A tryptophan set in a helix marks this site on a DUF3237 domain-containing protein from Archangium, with strands and loops supplying the surrounding surface. The binder is a 119-residue nanobody, numbered sequentially along its chain. All structures and binding changes here are computed, not measured.

Target: MTALPGALGSFEGMGLHPVGRFRIALGEVQTVGSVAQGQRRVSLITGGRVEGPFFTGEVLPGGSDWQLIRGDGVVEIDARFVVQLQEGGLLSVRNQGYRHGPPEVMAALARGEQVPAHAYYFCSVLWFEAPEGRLSWLGKTLVLATGTREGGEVRFEAAAMAHPGGASTKSLDLVRKPVDVPSPSGRGPG

Starting nanobody: QVQLAETGGGLVQPGGARTLSCAASESILNLSAVGWYRQAPGKPRELVAEIIAELAIYYGDSLKGRFTISRDNAANTVNLQMNNLAPEDTALYYCNAKLWESGRVGEYWGQGTQVTVSS

Predicted structure:
Amino acid sequence: MTALPGALGSFEGMGLHPVGRFRIALGEVQTVGSVAQGQRRVSLITGGRVEGPFFTGEVLPGGSDWQLIRGDGVVEIDARFVVQLQEGGLLSVRNQGYRHGPPEVMAALARGEQVPAHAYYFCSVLWFEAPEGRLSWLGKTLVLATGTREGGEVRFEAAAMAHPGGASTKSLDLVRKPVDVPSPSGRGPG
Amino acid sequence: QVQLAETGGGLVQPGGARTLSCAASESILNLSAVGWYRQAPGKPRELVAEIIAELAIYYGDSLKGRFTISRDNAANTVNLQMNNLAPEDTALYYCNAKLWESGRVGEYWGQGTQVTVSS
């Protein structure tokens, strides 16, 4: 059965393709505490690595995850970090998502105890900014991730969503006709 | 383990055209990426064109729209159509594939096929 006709409908045909596996090293948690929106925590990012079929790289220190624990117990994830690509150049990454589960599981996670990955929800969307070139498609592609908290790291596997029927590859003009898009400070470099 | 076999190389006159074909031992639909690299004598290997799953197609900057990469799913091949060839396109052309399995990427290369553009 191809990924198309009728057996499971449009969901099976969504075209998810592995982007890679991220391992994000976390530093100490900076607890701001109660704010208007809930409990604010900031987890510093001290390093990490990315391995995938399209790129490999090291996570640079200096990023952070601005977590919000809502009144309903959901943790909102909002992380930003930079990856130094092995091929050269930098990749900007923003990771936004949710973590939640039964109160006893969430309490165990808060105590630093090892919890099975399937005992809680941890999913997100990754937003990329890539330099013009081979990886620029990351900046126009939705990427989803599933993650776990393990031993001072956040680990997640990411997959990119292709449009059905090959539509994702229809935008070939980047190679043949440069895009002239103004930057926030005026026209781009050069 | 993915085996890749290139065909279609040879001698070509300037301004001519040629199609290279890469046959794969596994379904090309299961590959994370498949494409073509080239290496001229004394120069580093460079990416010519790459099909990135169903997400993107990339062409190297030096090609200026002269080359087209495509998949032939029925033949299970990845083809490189090269037009308006010039002596600087003389190189050994390699098929390359990447396969993601169990959280690891494998990278595979063919033996290469020579394209020589005579002056």
């Amino acid at each position: 059965m191809t990924a198309l006709p009728g057996a499971l409908g449009s969901f099976e045909g969504m075209g998810l393709h592995p982007v890679g596996r991220f391992r994000i090293a976390l530093g100490e948690v900076q607890t701001v505490g109660s704010v208007a929106q809930g409990q604010r925590r900031v987890s510093l990012i001290t390093g990490g690595r990315v391995e995938g079929p399209f790129f490999t790289g090291e996570v640079l220190p200096g990023g952070s995850d601005w977590q919000l624990i809502r009144g309903d117990g959901v943790v909102e994830i909002d992380a930003r970090f930079v990856v130094q690509l092995q091929e050269g150049g930098l990749l900007s990454v923003r990771n936004q998502g949710y973590r939640h589960g039964p109160p006893e599981v969430m309490a165990a996670l808060a105590r630093g105890e090892q919890v099975p990955a399937h005992a809680y929800y941890f999913c997100s969307v990754l937003w990329f900014e890539a330099p013009e070139g081979r990886l620029s498609w990351l900046g126009k592609t939705l990427v989803l991730a599933t993650g776990t908290r393990e031993g001072g790291e956040v680990r997640f596997e990411a997959a990119a969503m292709a449009h059905p029927g090959g539509a994702s590859t229809k935008s070939l003009d980047l190679v043949r006709k440069p895009v002239d898009v103004p930057s926030p400070s005026g026209r781009g470099p050069g | 383990q993915v085996q890749l076999a290139e065909t279609g190389g040879g001698l070509v006159q300037p301004g001519g055209a040629r199609t290279l074909s890469c046959a794969a031992s596994e379904s090309i639909l299961n590959l994370s990426a498949v494409g073509w690299y080239r290496q001229a004598p004394g120069k580093p290997r460079e990416l010519v064109a790459e099909i990135i799953a169903e997400l993107a197609i990339y062409y190297g900057d030096s090609l200026k729209g002269r080359f087209t990469i495509s998949r032939d799913n029925a033949a299970n091949t990845v083809n490189l159509q090269m037009n308006n060839l010039a002596p600087e396109d003389t190189a050994l052309y390699y098929c390359n594939a990447k396969l993601w399995e169990s959280g690891r990427v494998g990278e595979y290369w063919g033996q290469g096929t020579q394209v020589t553009v005579s002056s």

The binder's CDR2 loop initially lies against that tryptophan, Trp137, and the target's His17, Phe54 and Arg134, while CDR1 and CDR3 meet around target Pro53. Each step modifies the running best, beginning with this design.

## Step 1: Two tyrosines

Binder Leu55 touches target His17, Phe54, Trp137, Ala160 and Ala162, and its neighbor Ala56 touches Trp137. What does L55Y/A56Y do?

Result: Computed binding drops sharply, and the pair is discarded. No reliable pose emerges. Two adjacent rings may crowd the site, but neither can be blamed individually.

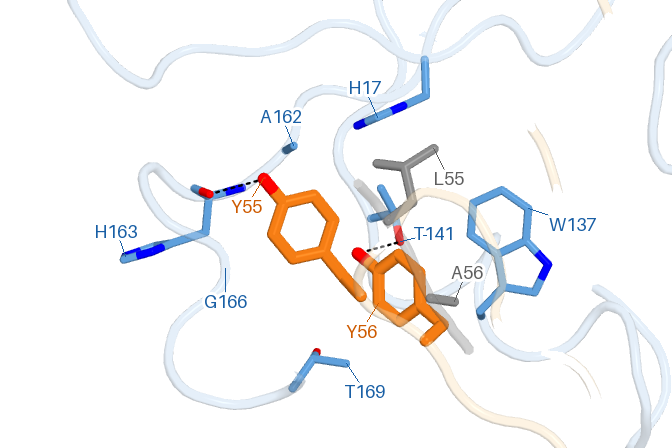
L55Y/A56Y near target His17, Trp137 and Ala162, with old side chains gray, new ones orange and target residues blue. Throughout, dashed lines are the polar contacts of just the one model drawn; some don't hold up in repeat predictions, and the text doesn't count them.

## Step 2: Leucine and aspartate

Binder Ala56 rests on target Trp137, and binder Tyr58 on target Gly133 and Arg134. How does A56L/Y58D fare?

Result: The variant is predicted to bind far worse and is dropped. Its placement is uncertain; added bulk at 56 or the lost ring at 58 could be responsible.

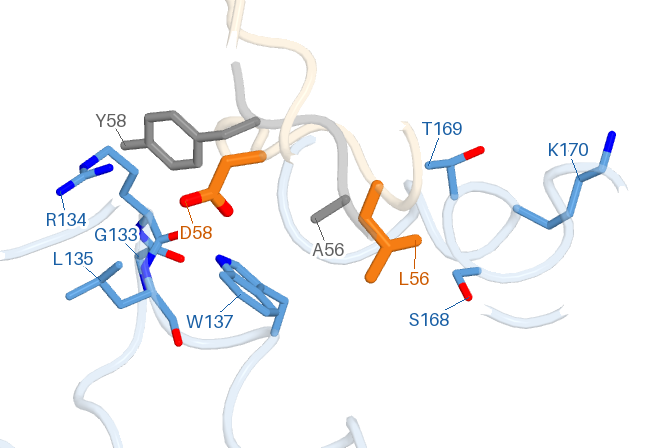
A56L/Y58D overlaid on the earlier pose, near target Gly133, Arg134 and Trp137.

## Step 3: A smaller ring

In CDR3, Trp100 spreads over target Pro18, Gly20, Glu51, Gly52 and Pro53. What follows from W100Y?

Result: Computed binding is about the same, so tryptophan stays. Tyrosine keeps Pro18, Gly52 and Pro53, suggesting that these central contacts matter more than the ones it gives up.

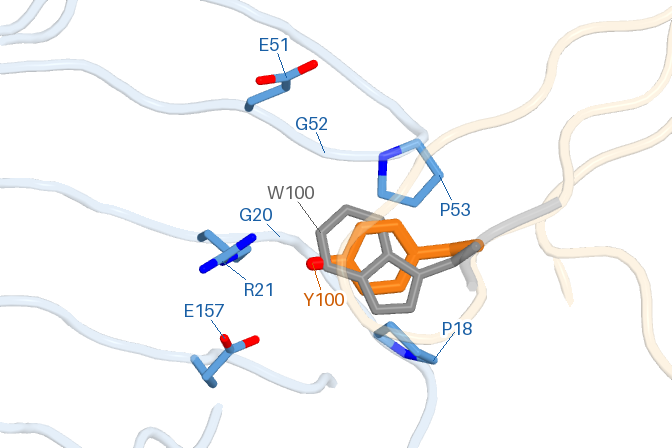
W100Y beside target Pro18, Gly52 and Pro53.

## Step 4: Glycine in CDR2

Binder Glu54 lies against target His17. What happens when E54G removes its side chain?

Result: The replacement is expected to reduce affinity and is rejected. Glycine forms a backbone-to-backbone hydrogen bond with target Ala167, which apparently does not offset the lost His17 contact or a more flexible loop.

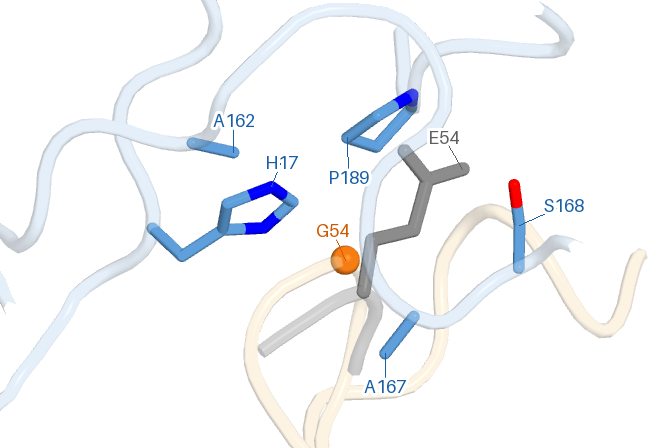
E54G near target His17 and Ala167.

## Step 5: Histidine beside histidine

Binder Ala53 also touches target His17. What is the effect of A53H?

Result: Predicted binding hardly moves, and alanine is retained. The new histidine hydrogen-bonds to His17, but binder Glu54 leaves His17 for target Gly166, so gain and loss may cancel.

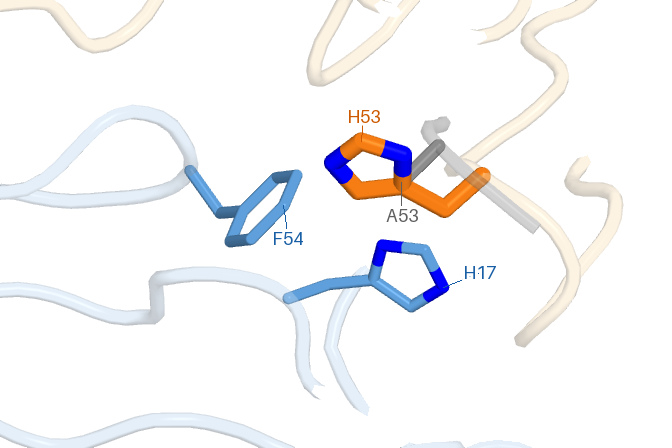
A53H with target His17 and Phe54.

## Step 6: Lysine to arginine

Binder Lys98, in CDR3, only grazes target Pro53. Does K98R make a difference?

Result: It is predicted to improve binding and becomes the running best. The pose shifts, Arg98 hydrogen-bonds to the Pro53 backbone, and binder Ala56 reaches target Leu172. Arginine's longer reach and extra hydrogen-bond donors seem to outweigh the like charge of nearby target Arg134.

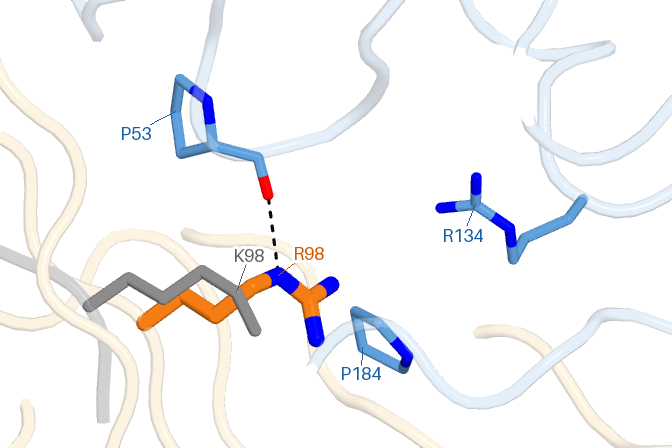
K98R near target Pro53 and Arg134.

## Step 7: Around the proline

Binder Ser32 sits against target Pro53 and Phe54, while binder Arg98 bonds to the Pro53 backbone. What comes of S32R/R98F?

Result: The modelled interface deteriorates, and neither replacement is kept. Arg32 adds target Pro18, but Phe98 touches Pro53 without the hydrogen bond. As the pose moves, the binder also loses contacts with target Gly20, Gly52 and Leu172. The missing bond is a plausible cause, though Arg32 may contribute.

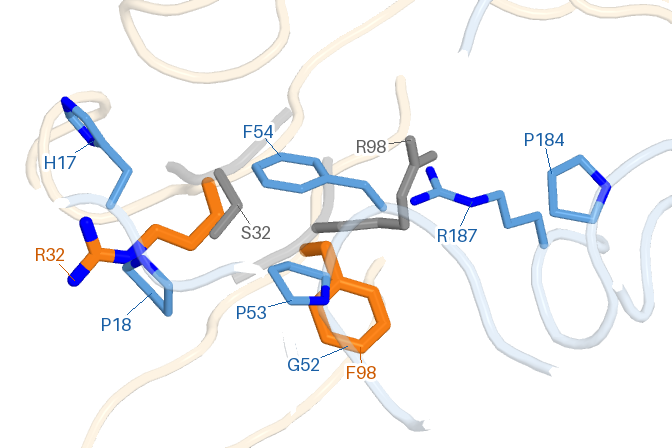
S32R/R98F near target Pro18, Pro53 and Phe54.

## Step 8: Leucine and glutamine

Binder Ala33 just brushes target Phe54, and binder Glu50 forms a salt bridge with target Arg134. How does A33L/E50Q compare?

Result: Computed binding goes up, and both replacements join the running best. In an adjusted pose, Leu33 packs against Phe54 and Gln50 hydrogen-bonds to Arg134. Better nonpolar packing may explain the gain, but the two effects cannot be separated. The salt bridge appears dispensable in this combination.

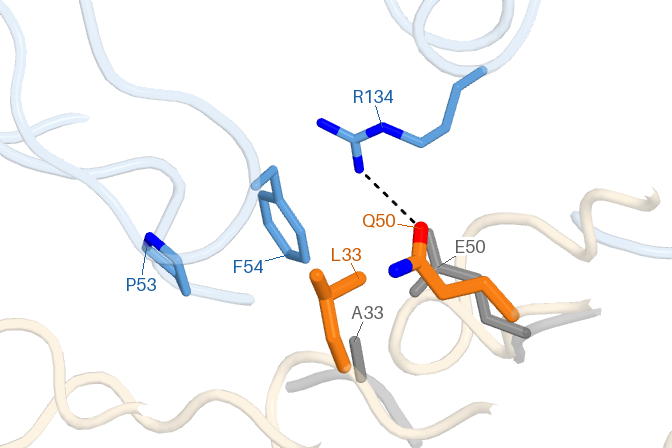
A33L/E50Q with target Phe54 and Arg134.

## Step 9: Isoleucine and leucine

Binder Leu55 still lies among target His17, Phe54, Trp137, Ala160 and Ala162, whereas binder Tyr59 has no consistent partner. What does L55I/Y59L bring?

Result: The pair is expected to reduce affinity greatly and is set aside. No dependable pose is found. Isoleucine branches closer to the backbone than leucine and may fit poorly, but losing Tyr59 could matter too.

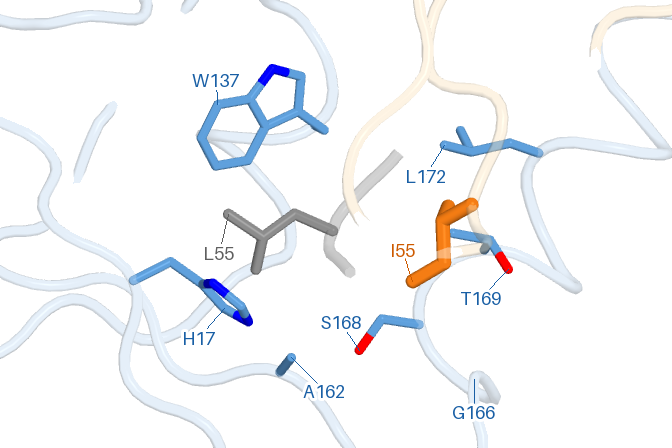
L55I overlaid on the earlier pose, near target His17, Trp137 and Ala162.

## Step 10: Tryptophan in CDR1

Binder Ser32 contacts target Pro53 and Phe54. How does the much larger side chain of S32W behave there?

Result: Computed binding falls steeply, so serine remains. Tryptophan touches the same two residues. The contacts do not explain the drop, although the ring may be too bulky for this spot.

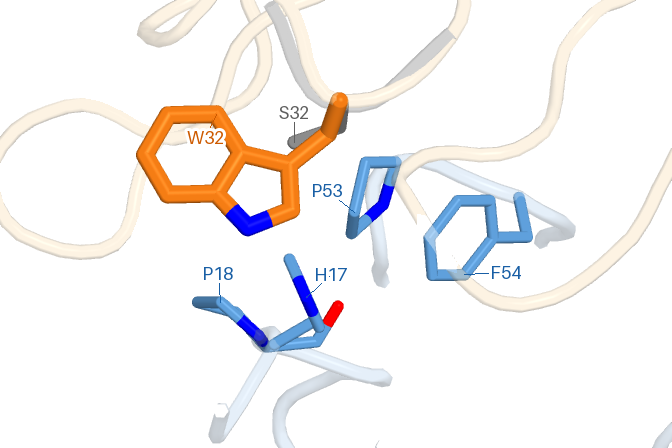
S32W beside target Pro53 and Phe54.

## Step 11: Valine to methionine

Binder Val34 makes no lasting contact with the target. Does V34M matter?

Result: The modelled interface is about as good as before, and valine stays. The pose shifts, but methionine finds no steady partner either, which probably explains the neutral outcome.

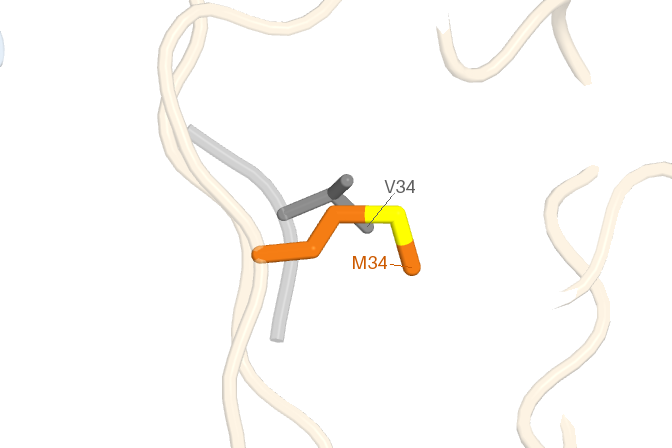
V34M, with no target residue close enough to be drawn.

## Step 12: Two hydroxyl groups

Binder Gln50 hydrogen-bonds to target Arg134, and binder Leu55 occupies the patch by target His17 and Trp137. What does Q50Y/L55T do?

Result: It is predicted to impair binding severely and is not adopted. The model cannot place the binder with confidence. Threonine may be too small and polar for the patch, or tyrosine too large at 50.

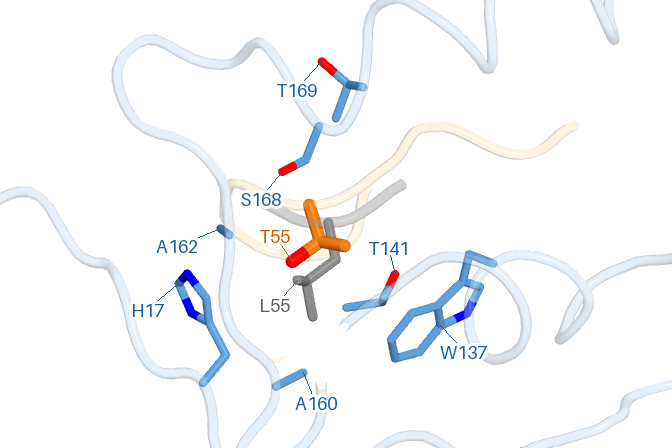
L55T overlaid on the earlier pose, near target His17, Trp137 and Ala160.

## Step 13: Tyrosines in two loops

Binder Leu55 touches the patch around target Trp137, while binder Arg98 lies against target Pro53 and bonds to its backbone. How does L55Y/R98Y fare?

Result: This design is predicted to bind much worse, leaving the running best unchanged. Tyr55 reaches target Thr141 and Met161 and hydrogen-bonds to the Ala160 backbone, but leaves Phe54 and Ala162. Tyr98 touches Pro53 without a hydrogen bond, and the shifted pose loses other contacts with target His17, Gly20 and Arg134. As in step 7, giving up Arg98 may be costly, though Tyr55 could share the blame.

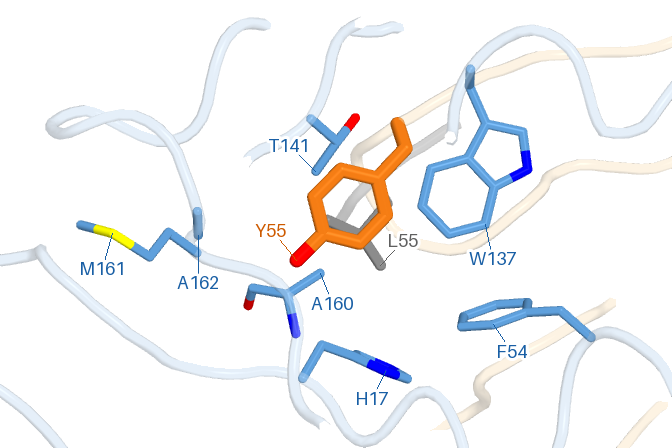
L55Y among target His17, Trp137, Thr141, Ala160 and Met161.

## Step 14: An amide at 55

The target residues around binder Leu55, including Phe54, Trp137 and both alanines, are mostly nonpolar. What is the effect of L55Q alone?

Result: The modelled interface deteriorates badly, and the replacement is rejected. There is no trustworthy pose to inspect, but a polar amide probably makes a poor substitute for leucine against this surface.

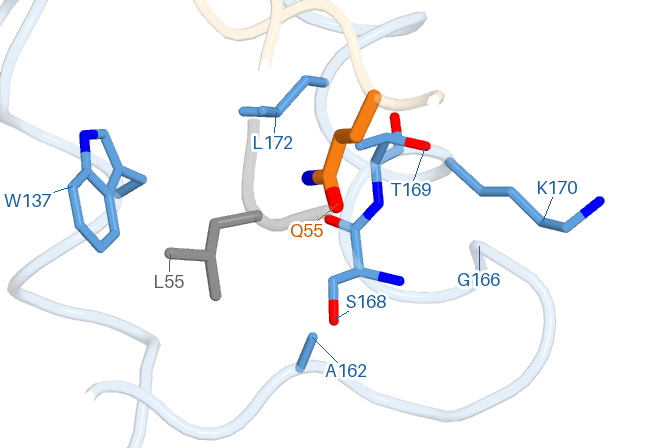
L55Q overlaid on the earlier pose, near target Trp137 and Ala162.

## Step 15: Phenylalanine at 55

Binder Leu55 has the same target partners: His17, Phe54, Trp137, Ala160 and Ala162. What is the effect of L55F alone?

Result: It is expected to enhance affinity and enters the running best. Phe55 gives up target Phe54, keeps the other partners and adds Thr141 and Met161. With the pose shifted, binder Glu54 hydrogen-bonds to His17 and touches Ala162, and binder Ile52 meets Arg134 as binder Leu47 leaves it. The ring likely fills the patch more fully. Tyrosine was only tried alongside other replacements, so the cost of its hydroxyl is unresolved.

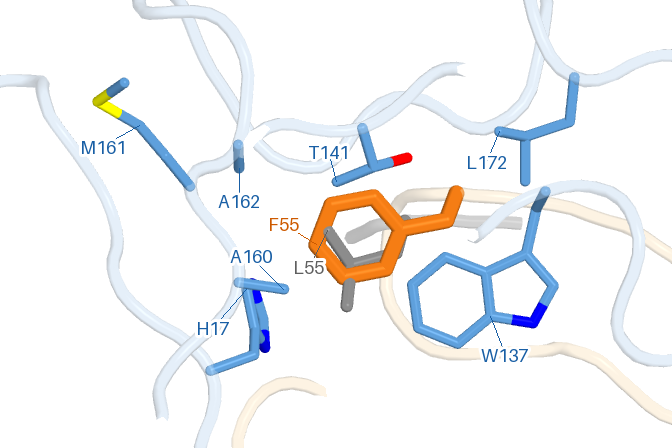
L55F among target His17, Trp137, Thr141, Ala160, Met161 and Ala162.

## Step 16: A charge in CDR3

Binder Leu99 makes only glancing contact with target Pro53. What does L99D change?

Result: Computed binding is essentially level, and leucine is kept. The pose moves, yet aspartate is just as marginal to Pro53, suggesting that this side chain contributes little.

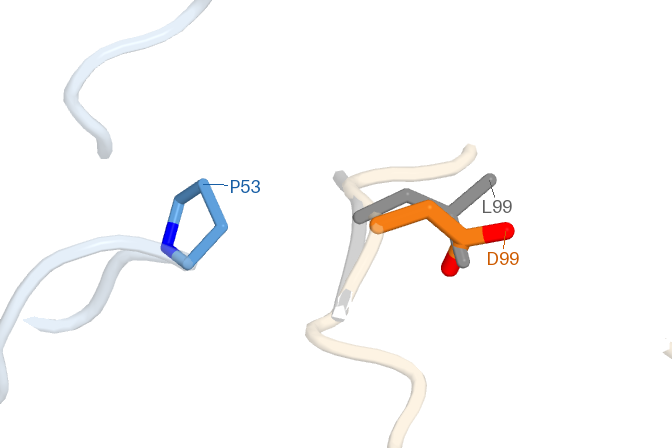
L99D near target Pro53.

## Step 17: Tyrosine to arginine

Binder Tyr59 now rests against target Leu174. How does Y59R turn out?

Result: It is predicted to impair binding heavily, so tyrosine stays. No convincing pose is obtained. The ring may suit Leu174 better than a charged chain does, or it may support CDR2 itself; removing it also accompanied the loss in step 9.

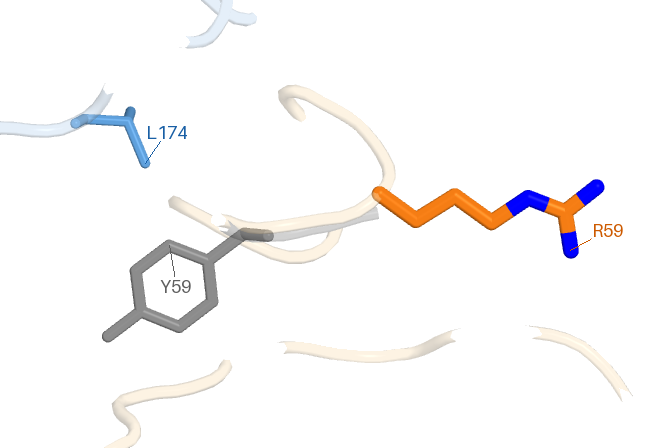
Y59R overlaid on the earlier pose, beside target Leu174.

## Step 18: Alanine to glycine

The methyl group of binder Ala56 touches target Trp137. What follows from A56G?

Result: Predicted binding is little changed, and alanine remains. The pose shifts and glycine has no steady contact, so the methyl appears to add little.

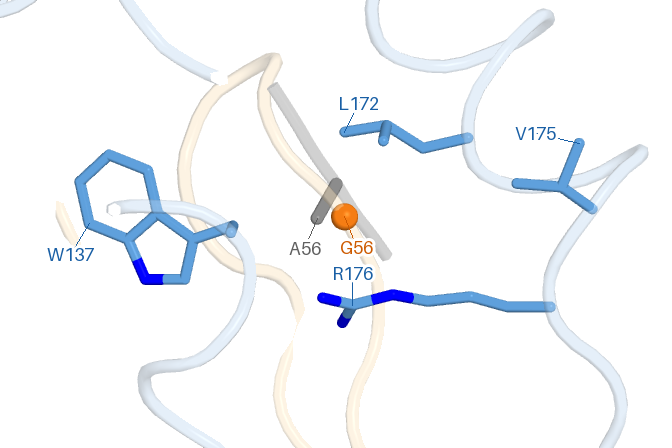
A56G near target Trp137 and Leu172.

## What the target asks of a binder

The best design overall comes from step 15 and carries A33L/E50Q/L55F/K98R. It has a confidently modelled interface and is predicted to bind far better than the starting nanobody.

Final nanobody: QVQLAETGGGLVQPGGARTLSCAASESILNLSLVGWYRQAPGKPRELVAQIIAEFAIYYGDSLKGRFTISRDNAANTVNLQMNNLAPEDTALYYCNARLWESGRVGEYWGQGTQVTVSS

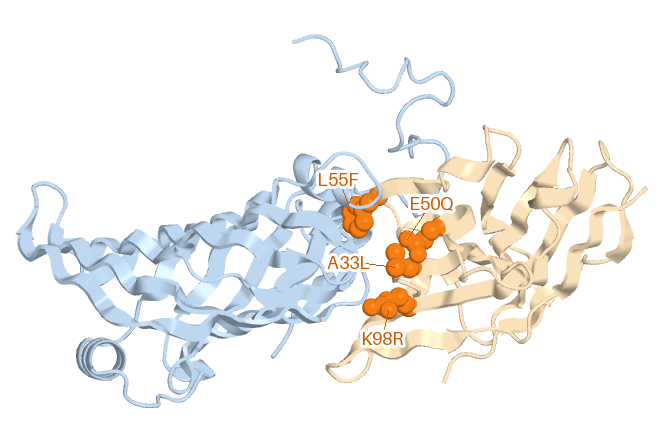
The final complex, with the target pale blue, the binder pale orange and side chains that differ from the start as orange spheres.

The predictions favor a large nonpolar side chain at binder position 55, with phenylalanine the best tried, against target His17, Trp137 and residues 160 to 162. Beside it, they favor keeping Glu54 on target His17 and Tyr59 on target Leu174. Binder Leu33 against target Phe54 and Gln50 bonded to target Arg134 are favored as a pair.

In CDR3, the preference is for arginine at 98, which finally hydrogen-bonds to the backbone of target Gly52 and Pro53. Tryptophan and tyrosine serve about equally at 100, over target Pro18 and Pro53.

The predictions argue against glutamine at binder position 55, tryptophan at 32, glycine at 54 and arginine at 59. Less certainly, because other replacements came with them, they discourage isoleucine, threonine or tyrosine at 55, bulk at 56, aspartate at 58 and aromatic rings at 98.